# Designing a nanobody against a Massilia lectin

The target, a lectin from Massilia sp. Root418: MPLDRVNAAIGGGMREVPAELRPSPDCYIVSTESTPSVSYMFVAGVLKRIDVRQAGIRSDHGIAVGDPVAKVWRAYGRSVRAETDAYDPREQYLTVPSRDGRFGIRYETANGKIKSYYGGAWEQVQYTEGCL

The starting nanobody, numbered sequentially along its chain: QVQLQESGGGLVQAGGSLRLSCAASGYISDLYFLGWYRQAPGKEREFVAAITRLGRIKYADSVKGRFTISRDNAKNTVYLQMNSLKPEDTAVYYCAAAERPYGPDFYWGQGTQVTVSS

Structure prediction before any mutation:
């Protein structure tokens, strides 16, 4: 979905990184004034990934920031792929691919709870450091 | 919350070198991106170089081969070694930081002037 379609769907107010400020010209993150803790990653002008960093917004299986990590395991079971967090060996990435493998959702942990999650195209869900 | 302090700017002749430093303080455990931007008079601020917490590096095409970015995670400091400086490198250089995923909201330093005379 192109940025202008996304912006219209959420009622406008998106802020994007100007092209001259982007380290990678084909990849950038946008957010809105109304929900600054929700970010939209665009690659080659197409929305590829959505990040959620605030409580009160639920994933497709009803999981939100602040929920216990066990809720991810209960919702997805053996489909969860657990990996050690790149920055903190006490924490994890809990990644769930879609059935056809083209999409995924990743939950990041902190102190037994979900710190953030993001869903989108399988490749972009693997970008630990976003558009770099 | 996050505070960025640049240093190392100054006046230098073309072909010379400068080393910029940016010290980050405050709550920095979630910073995934540290970088340098510059703004010449009458121009838009533009990307120069960035380094991530995992050591991924990017440069603007105009500085590749001349500038080197590095990072000392223990000191939360990023460095920009600028060699073979040209008059067109004259600008205010800003340190920038972002949380993951890096987005439109950057933390910015106050800037340090670099002037390259011909």
């Amino acid at each position: 979905m192109p940025l202008d379609r996304v912006n219209a769907a959420i009622g406008g107010g998106m802020r994007e990184v100007p092209a001259e400020l982007r380290p990678s010209p084909d990849c950038y993150i946008v957010s809105t004034e109304s929900t600054p803790s929700v970010s939209y990653m665009f690659v080659a002008g197409v929305l590829k990934r959505i990040d959620v960093r605030q409580a009160g917004i639920r994933s497709d299986h009803g999981i939100a920031v602040g929920d216990p990590v066990a809720k991810v395991w209960r919702a997805y079971g053996r489909s969860v792929r657990a990996e050690t967090d790149a920055y903190d060996p006490r924490e994890q990435y809990l990644t769930v691919p879609s059935r056809d493998g083209r999409f995924g959702i990743r939950y990041e942990t902190a102190n037994g709870k979900i710190k953030s999650y993001y869903g989108g195209a399988w490749e972009q869900v693997q970008y630990t450091e976003g558009c770099l | 919350q996050v505070q960025l302090q640049e240093s190392g700017g100054g006046l230098v002749q073309a072909g010379g070198s400068l080393r910029l430093s940016c010290a980050a303080s405050g709550y920095i455990s979630d910073l995934y991106f540290l970088g340098w931007y510059r703004q010449a008079p009458g121009k838009e601020r533009e990307f120069v170089a960035a380094i991530t917490r995992l050591g991924r590096i990017k440069y603007a095409d105009s500085v590749k081969g001349r500038f080197t970015i590095s990072r000392d995670n223990a000191k939360n400091t990023v460095y920009l070694q600028m060699n073979s400086l040209k008059p067109e490198d004259t600008a205010v250089y800003y340190c920038a930081a972002a949380e993951r995923p890096y987005g439109p909201d950057f933390y910015w330093g106050q800037g340090t002037q670099v002037t390259v005379s011909s």

All structures and binding effects here are computed predictions; none come from measurements.

## Trial 1: G103P

The predicted outcome of G103P was a complex about as stable as the starting one. The binder's G103, in CDR3, only grazed target residues V17 and I29, and proline still just brushed I29. Proline restricts the backbone far more than glycine does, but the loop seemed to accommodate either. The starting design remained the current lead.

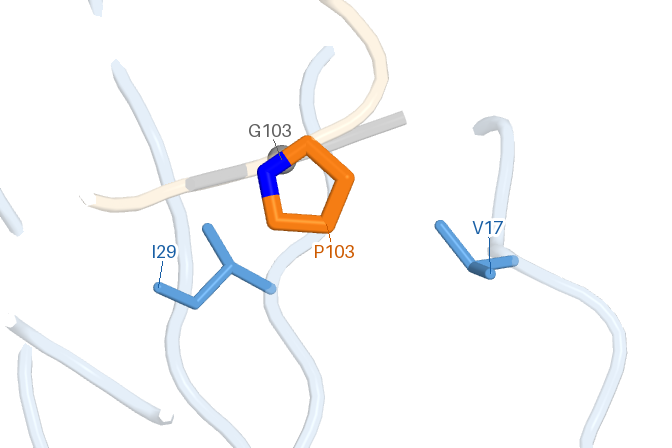
G103P near target residues V17 and I29, with the old side chain in gray, the new one in orange and the target's residues in blue. Dashes in these pictures mark polar contacts in a single prediction; the text counts only contacts that most of the models share.

## Trial 2: K58Y + Y102A

In terms of predicted binding, K58Y + Y102A was a step backward from the current lead. The binder's K58 in CDR2 and Y102 in CDR3 had both rested against the target's P23 and L132, with Y102 also reaching C131. The variant could not be placed reliably, so its contacts are unknown and neither mutation can be singled out.

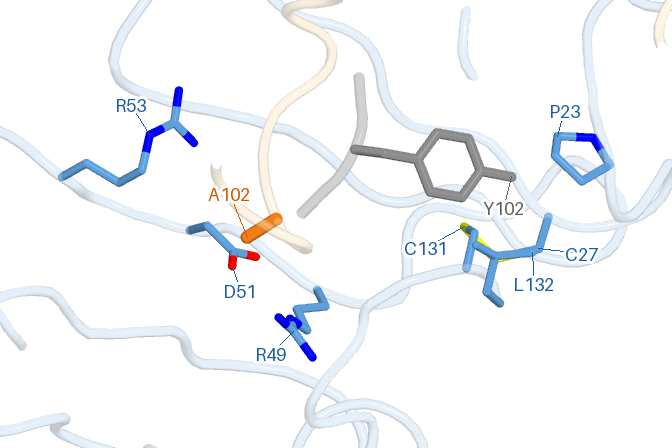
Y102A, with the variant overlaid on the earlier design's pose, near target residues P23, C131 and L132.

## Trial 3: T52E

Binding was modelled for T52E, which hurt it badly. The binder's T52, in CDR2, had hydrogen-bonded to the target's E129 and packed against E129 and L132. No trustworthy pose emerged for the variant. Glutamate probably replaced a compact hydrogen-bond donor with a negative charge facing another negative charge.

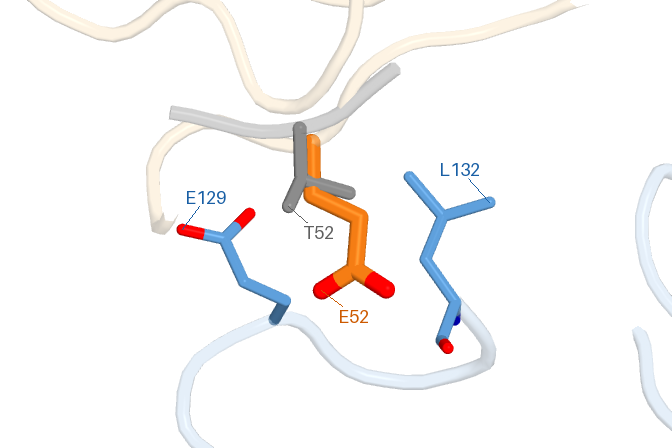
T52E beside target residues E129 and L132.

## Trial 4: T52D

T52D was predicted to destabilize the complex severely, again leaving no dependable pose. Aspartate is closer to threonine in size, so excess length alone is unlikely to explain both results. The shared carboxylate, which normally cannot donate a hydrogen bond to the target's E129, is the likelier cause.

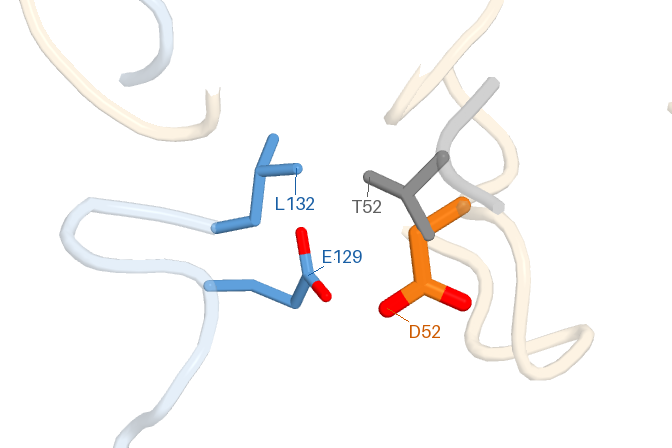
T52D beside target residues E129 and L132.

## Trial 5: Y32D

For expected binding, Y32D was neither a gain nor a loss. The binder's Y32, in CDR1, lay against the target's Y87, and aspartate kept that contact. An aromatic ring was apparently unnecessary here, and the current lead stood.

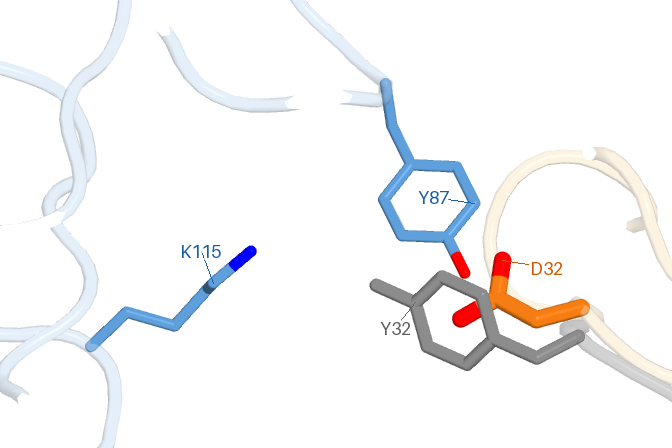
Y32D with target residues Y87 and K115.

## Trial 6: R53H + P101H

Modelling showed R53H + P101H neither helping nor hurting binding appreciably. In CDR2, the binder's H53 kept arginine's contact with target Y87 and added a backbone hydrogen bond to E129. In CDR3, P101 had packed on target I29 and D51, whereas histidine hydrogen-bonded to S39 and D51 and leaned on the target's R53.

Meanwhile, the binder's R56 lost its salt bridge to target E129. Gains and losses may have cancelled, and the pair was not kept.

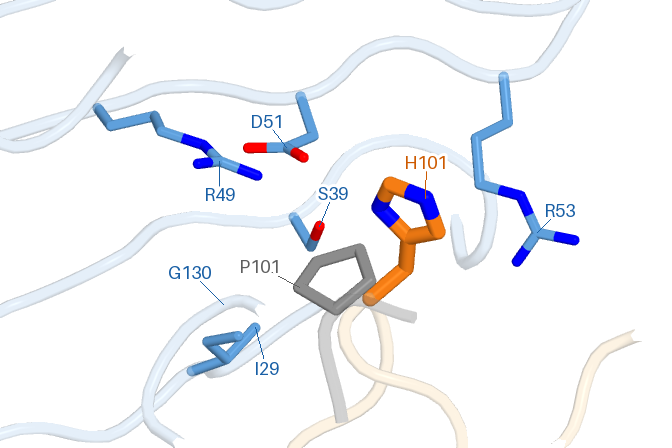
P101H among target residues I29, S39, D51 and R53.

## Trial 7: F33Y + Y102L

The computed outcome of F33Y + Y102L was an essentially unchanged complex. At binder position 33 in CDR1, tyrosine covered the target's P23 and L132 just as phenylalanine had. Leucine at 102 still reached P23 but gave up C131 and L132. This suggested that the CDR3 tyrosine was dispensable, though the current lead did not change.

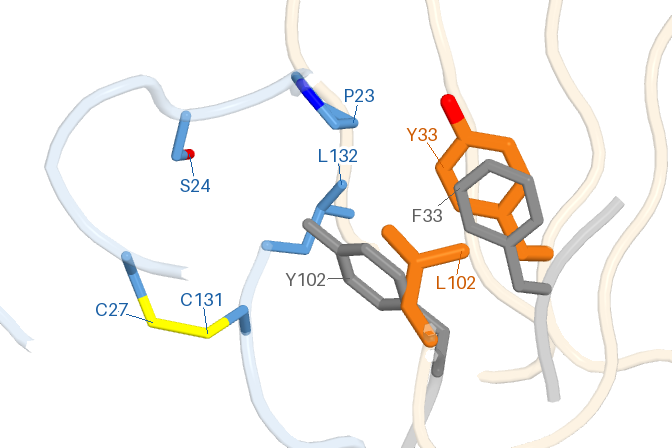
Y102L and F33Y near target residues P23, C131 and L132.

## Trial 8: K58R + Y102D

In terms of predicted binding, K58R + Y102D was an improvement, and it became the current lead. The pose shifted. The binder's R58 traded lysine's packing on target P23 and L132 for a hydrogen bond to the L132 backbone. Binder residue 102 left P23, C131 and L132 to pack on I29, hydrogen-bond to S39 and form a salt bridge with the target's R53, although it also came near the negative D51.

Both new side chains found plausible polar partners, but their contributions cannot be separated from each other or from the shift.

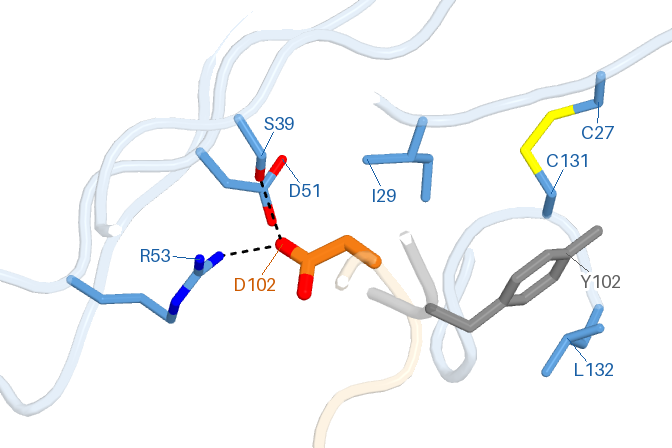
Y102D among target residues I29, S39, D51 and R53.

## Trial 9: Y32K + D105T

Binding was computed for Y32K + D105T, which helped it, and both mutations joined the current lead. The binder's K32 rested on target Y87 as tyrosine had. In CDR3, D105 had formed a salt bridge with target R15 in the starting design but by now had no stable contact, and threonine made none either.

Nearby, the binder's D102 picked up target G130 and lost its hydrogen bond to S39. These small changes do not explain the gain or show which mutation mattered.

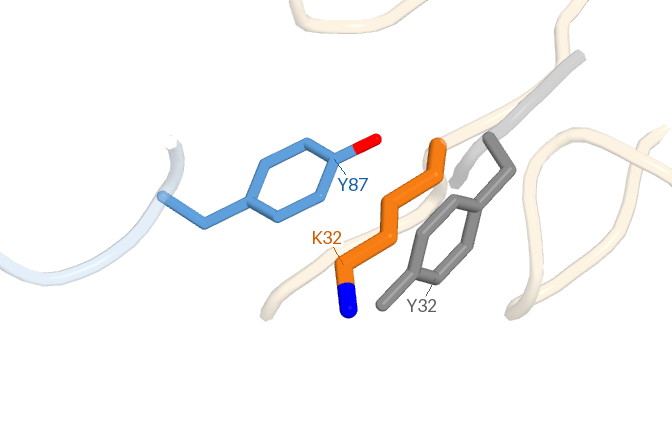
Y32K beside target residue Y87.

## Trial 10: L54F

L54F was predicted to destabilize the complex sharply. The binder's L54, in CDR2, had nestled against target A86, Y87 and E129 while its backbone hydrogen-bonded to E129. Phenylalanine kept A86 and Y87 but lost its hold on E129. The larger, rigid ring probably could not fit without displacing the backbone from that partner.

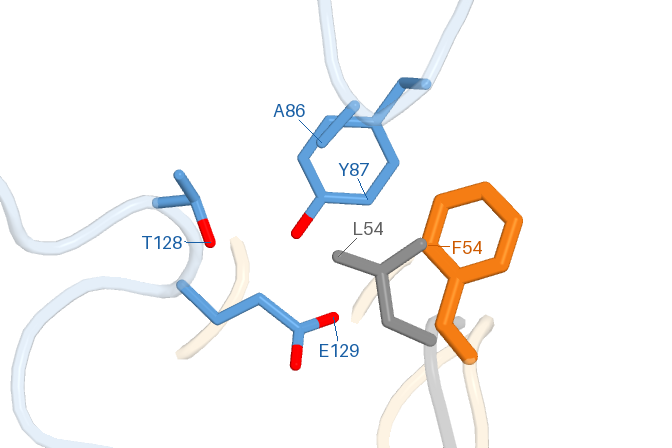
L54F with target residues A86, Y87 and E129.

## Trial 11: P101Q

For modelled binding, P101Q was about level with the current lead and was not adopted. The binder's P101 had by now settled against target E129. Glutamine instead packed on C131 and L132 and hydrogen-bonded to the C131 backbone, while the binder's D102 regained target S39 and released G130. This looked like an even exchange of contacts.

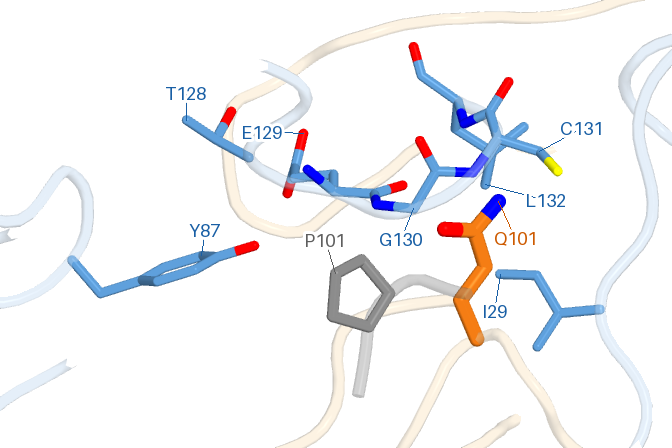
P101Q near target residues E129, C131 and L132.

## Trial 12: F33L + R58Y

Predictions for F33L + R58Y showed binding suffering heavily. Both binder positions still packed on target P23 and L132, and tyrosine even preserved the hydrogen bond to the L132 backbone.

The losses appeared elsewhere: the binder's framework residue F47 stopped packing on target L21 and R22, and its R56 lost the salt bridge to E129. Reshaping the side chains around P23 may have unsettled these neighbours, but either mutation could be responsible.

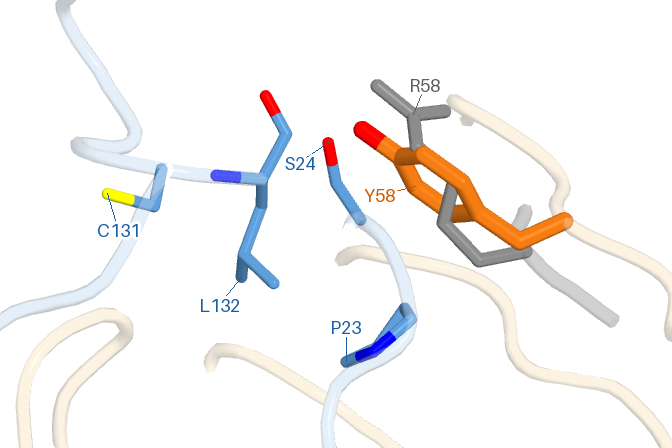
R58Y near target residues P23 and L132.

## Trial 13: D102G

The expected outcome of D102G was little change in the complex's stability. In the current lead, the binder's D102 packed on target I29 and G130 and no longer showed its salt bridge. Glycine merely skimmed I29 and L132. The aspartate was retained, although its side chain seemed inessential at this stage.

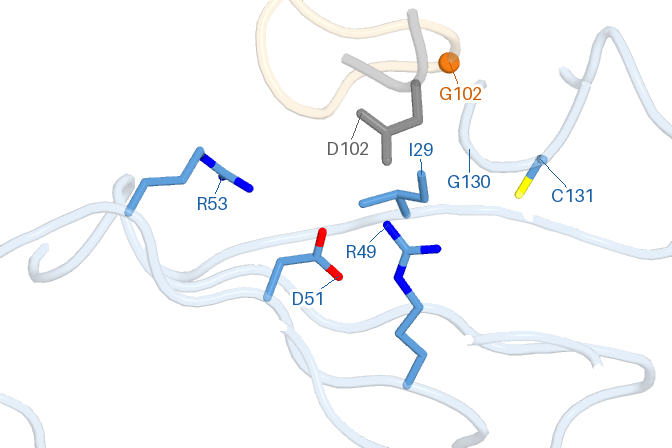
D102G near target residues I29, R53 and G130.

## Trial 14: I28T

In terms of predicted binding, I28T was an advance and entered the current lead. Neither isoleucine nor threonine at this binder position in CDR1 made lasting contact with the target.

Over in CDR3, the binder's R100 gained a salt bridge to target D51 while approaching the positive R49, and D102 gained packing on target L132. The effect was presumably indirect, perhaps through loop positioning, but the contacts do not reveal how.

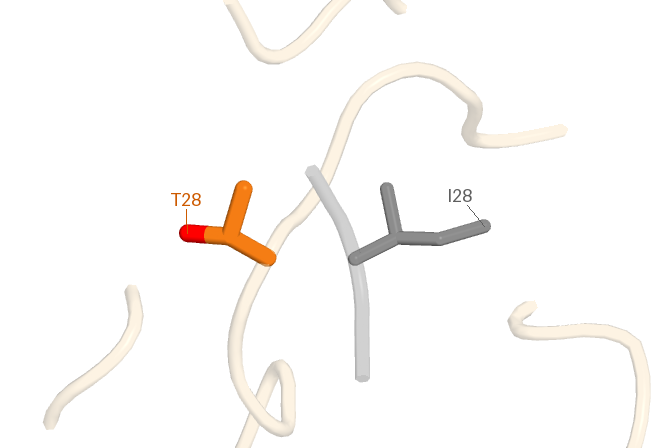
I28T, with the old binder overlaid on the new pose and no target residue close enough to be drawn.

## Trial 15: R58Y

Binding was modelled for R58Y alone, which hurt it. The binder's R58 had been lying against target P23 and S24, whereas tyrosine contacted P23 and L132. Every variant with tyrosine here had fared worse, and this one isolated the mutation. A flexible, positive side chain may suit the spot better than a rigid ring.

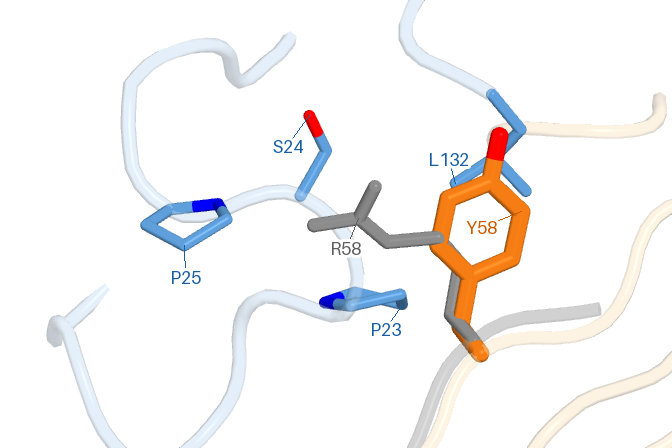
R58Y with target residues P23, S24 and L132.

## Trial 16: D30S

D30S was predicted to destabilize the complex and was dropped. The binder's D30, in CDR1, had only a glancing contact with target Y87, and serine had no consistent one. The binder's R100 also ceased to sit near the like-charged target R49, which should not be harmful. The contacts leave this setback unexplained.

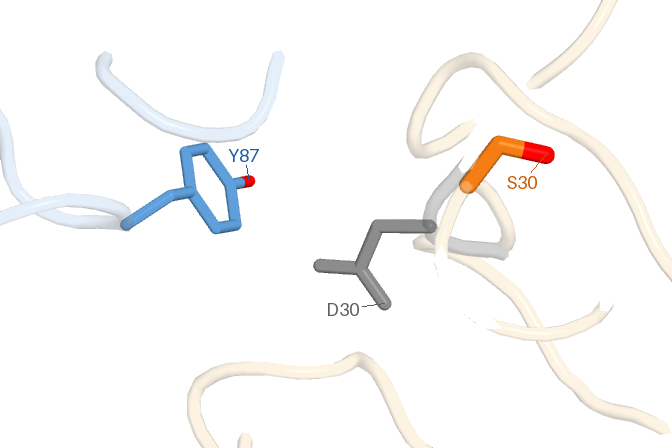
D30S near target residue Y87.

## The final design

The best design came from trial 14 and carried I28T + Y32K + K58R + Y102D + D105T. Its predicted binding was far better than the starting nanobody's, with moderate confidence in the modelled interface.

Final sequence: QVQLQESGGGLVQAGGSLRLSCAASGYTSDLKFLGWYRQAPGKEREFVAAITRLGRIRYADSVKGRFTISRDNAKNTVYLQMNSLKPEDTAVYYCAAAERPDGPTFYWGQGTQVTVSS

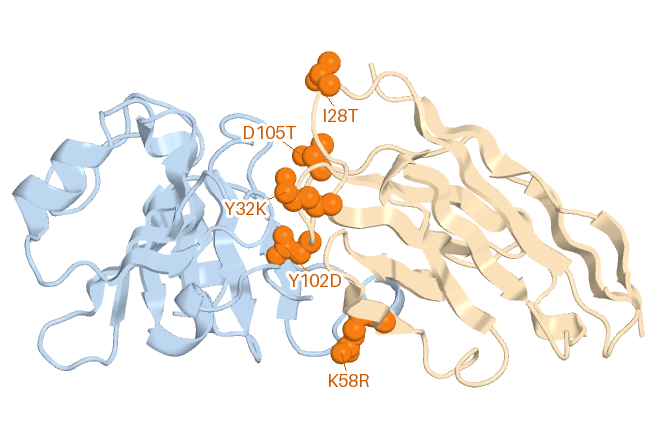
The whole final complex, with the target in pale blue, the binder in pale orange and side chains that differ from the start as orange spheres.

## What this target wants from a binder

The predictions favored a close CDR2 fit around the target's E129: a small hydrogen-bond donor at binder position 52, leucine at 54 with its backbone bond intact, and arginine at 56 for a salt bridge. They also favored an aromatic at 33 over target P23 and L132, with a flexible, basic side chain at 58. The binder's framework residues Y37, R45 and F47 held the target's L21, with backbone-directed hydrogen bonds to E20 and L21, though they were never varied.

CDR3 appeared more forgiving. In the best model, its R100 paired with target D51, while D102 and P104 packed around target I29, yet positions 101 to 103 tolerated quite different side chains. Binder position 32 also accepted either charge against target Y87.

The predictions argued against acids at binder position 52, phenylalanine at 54, tyrosine at 58 and serine at 30. They favored threonine over isoleucine at 28, so positions outside the direct interface deserve attention too.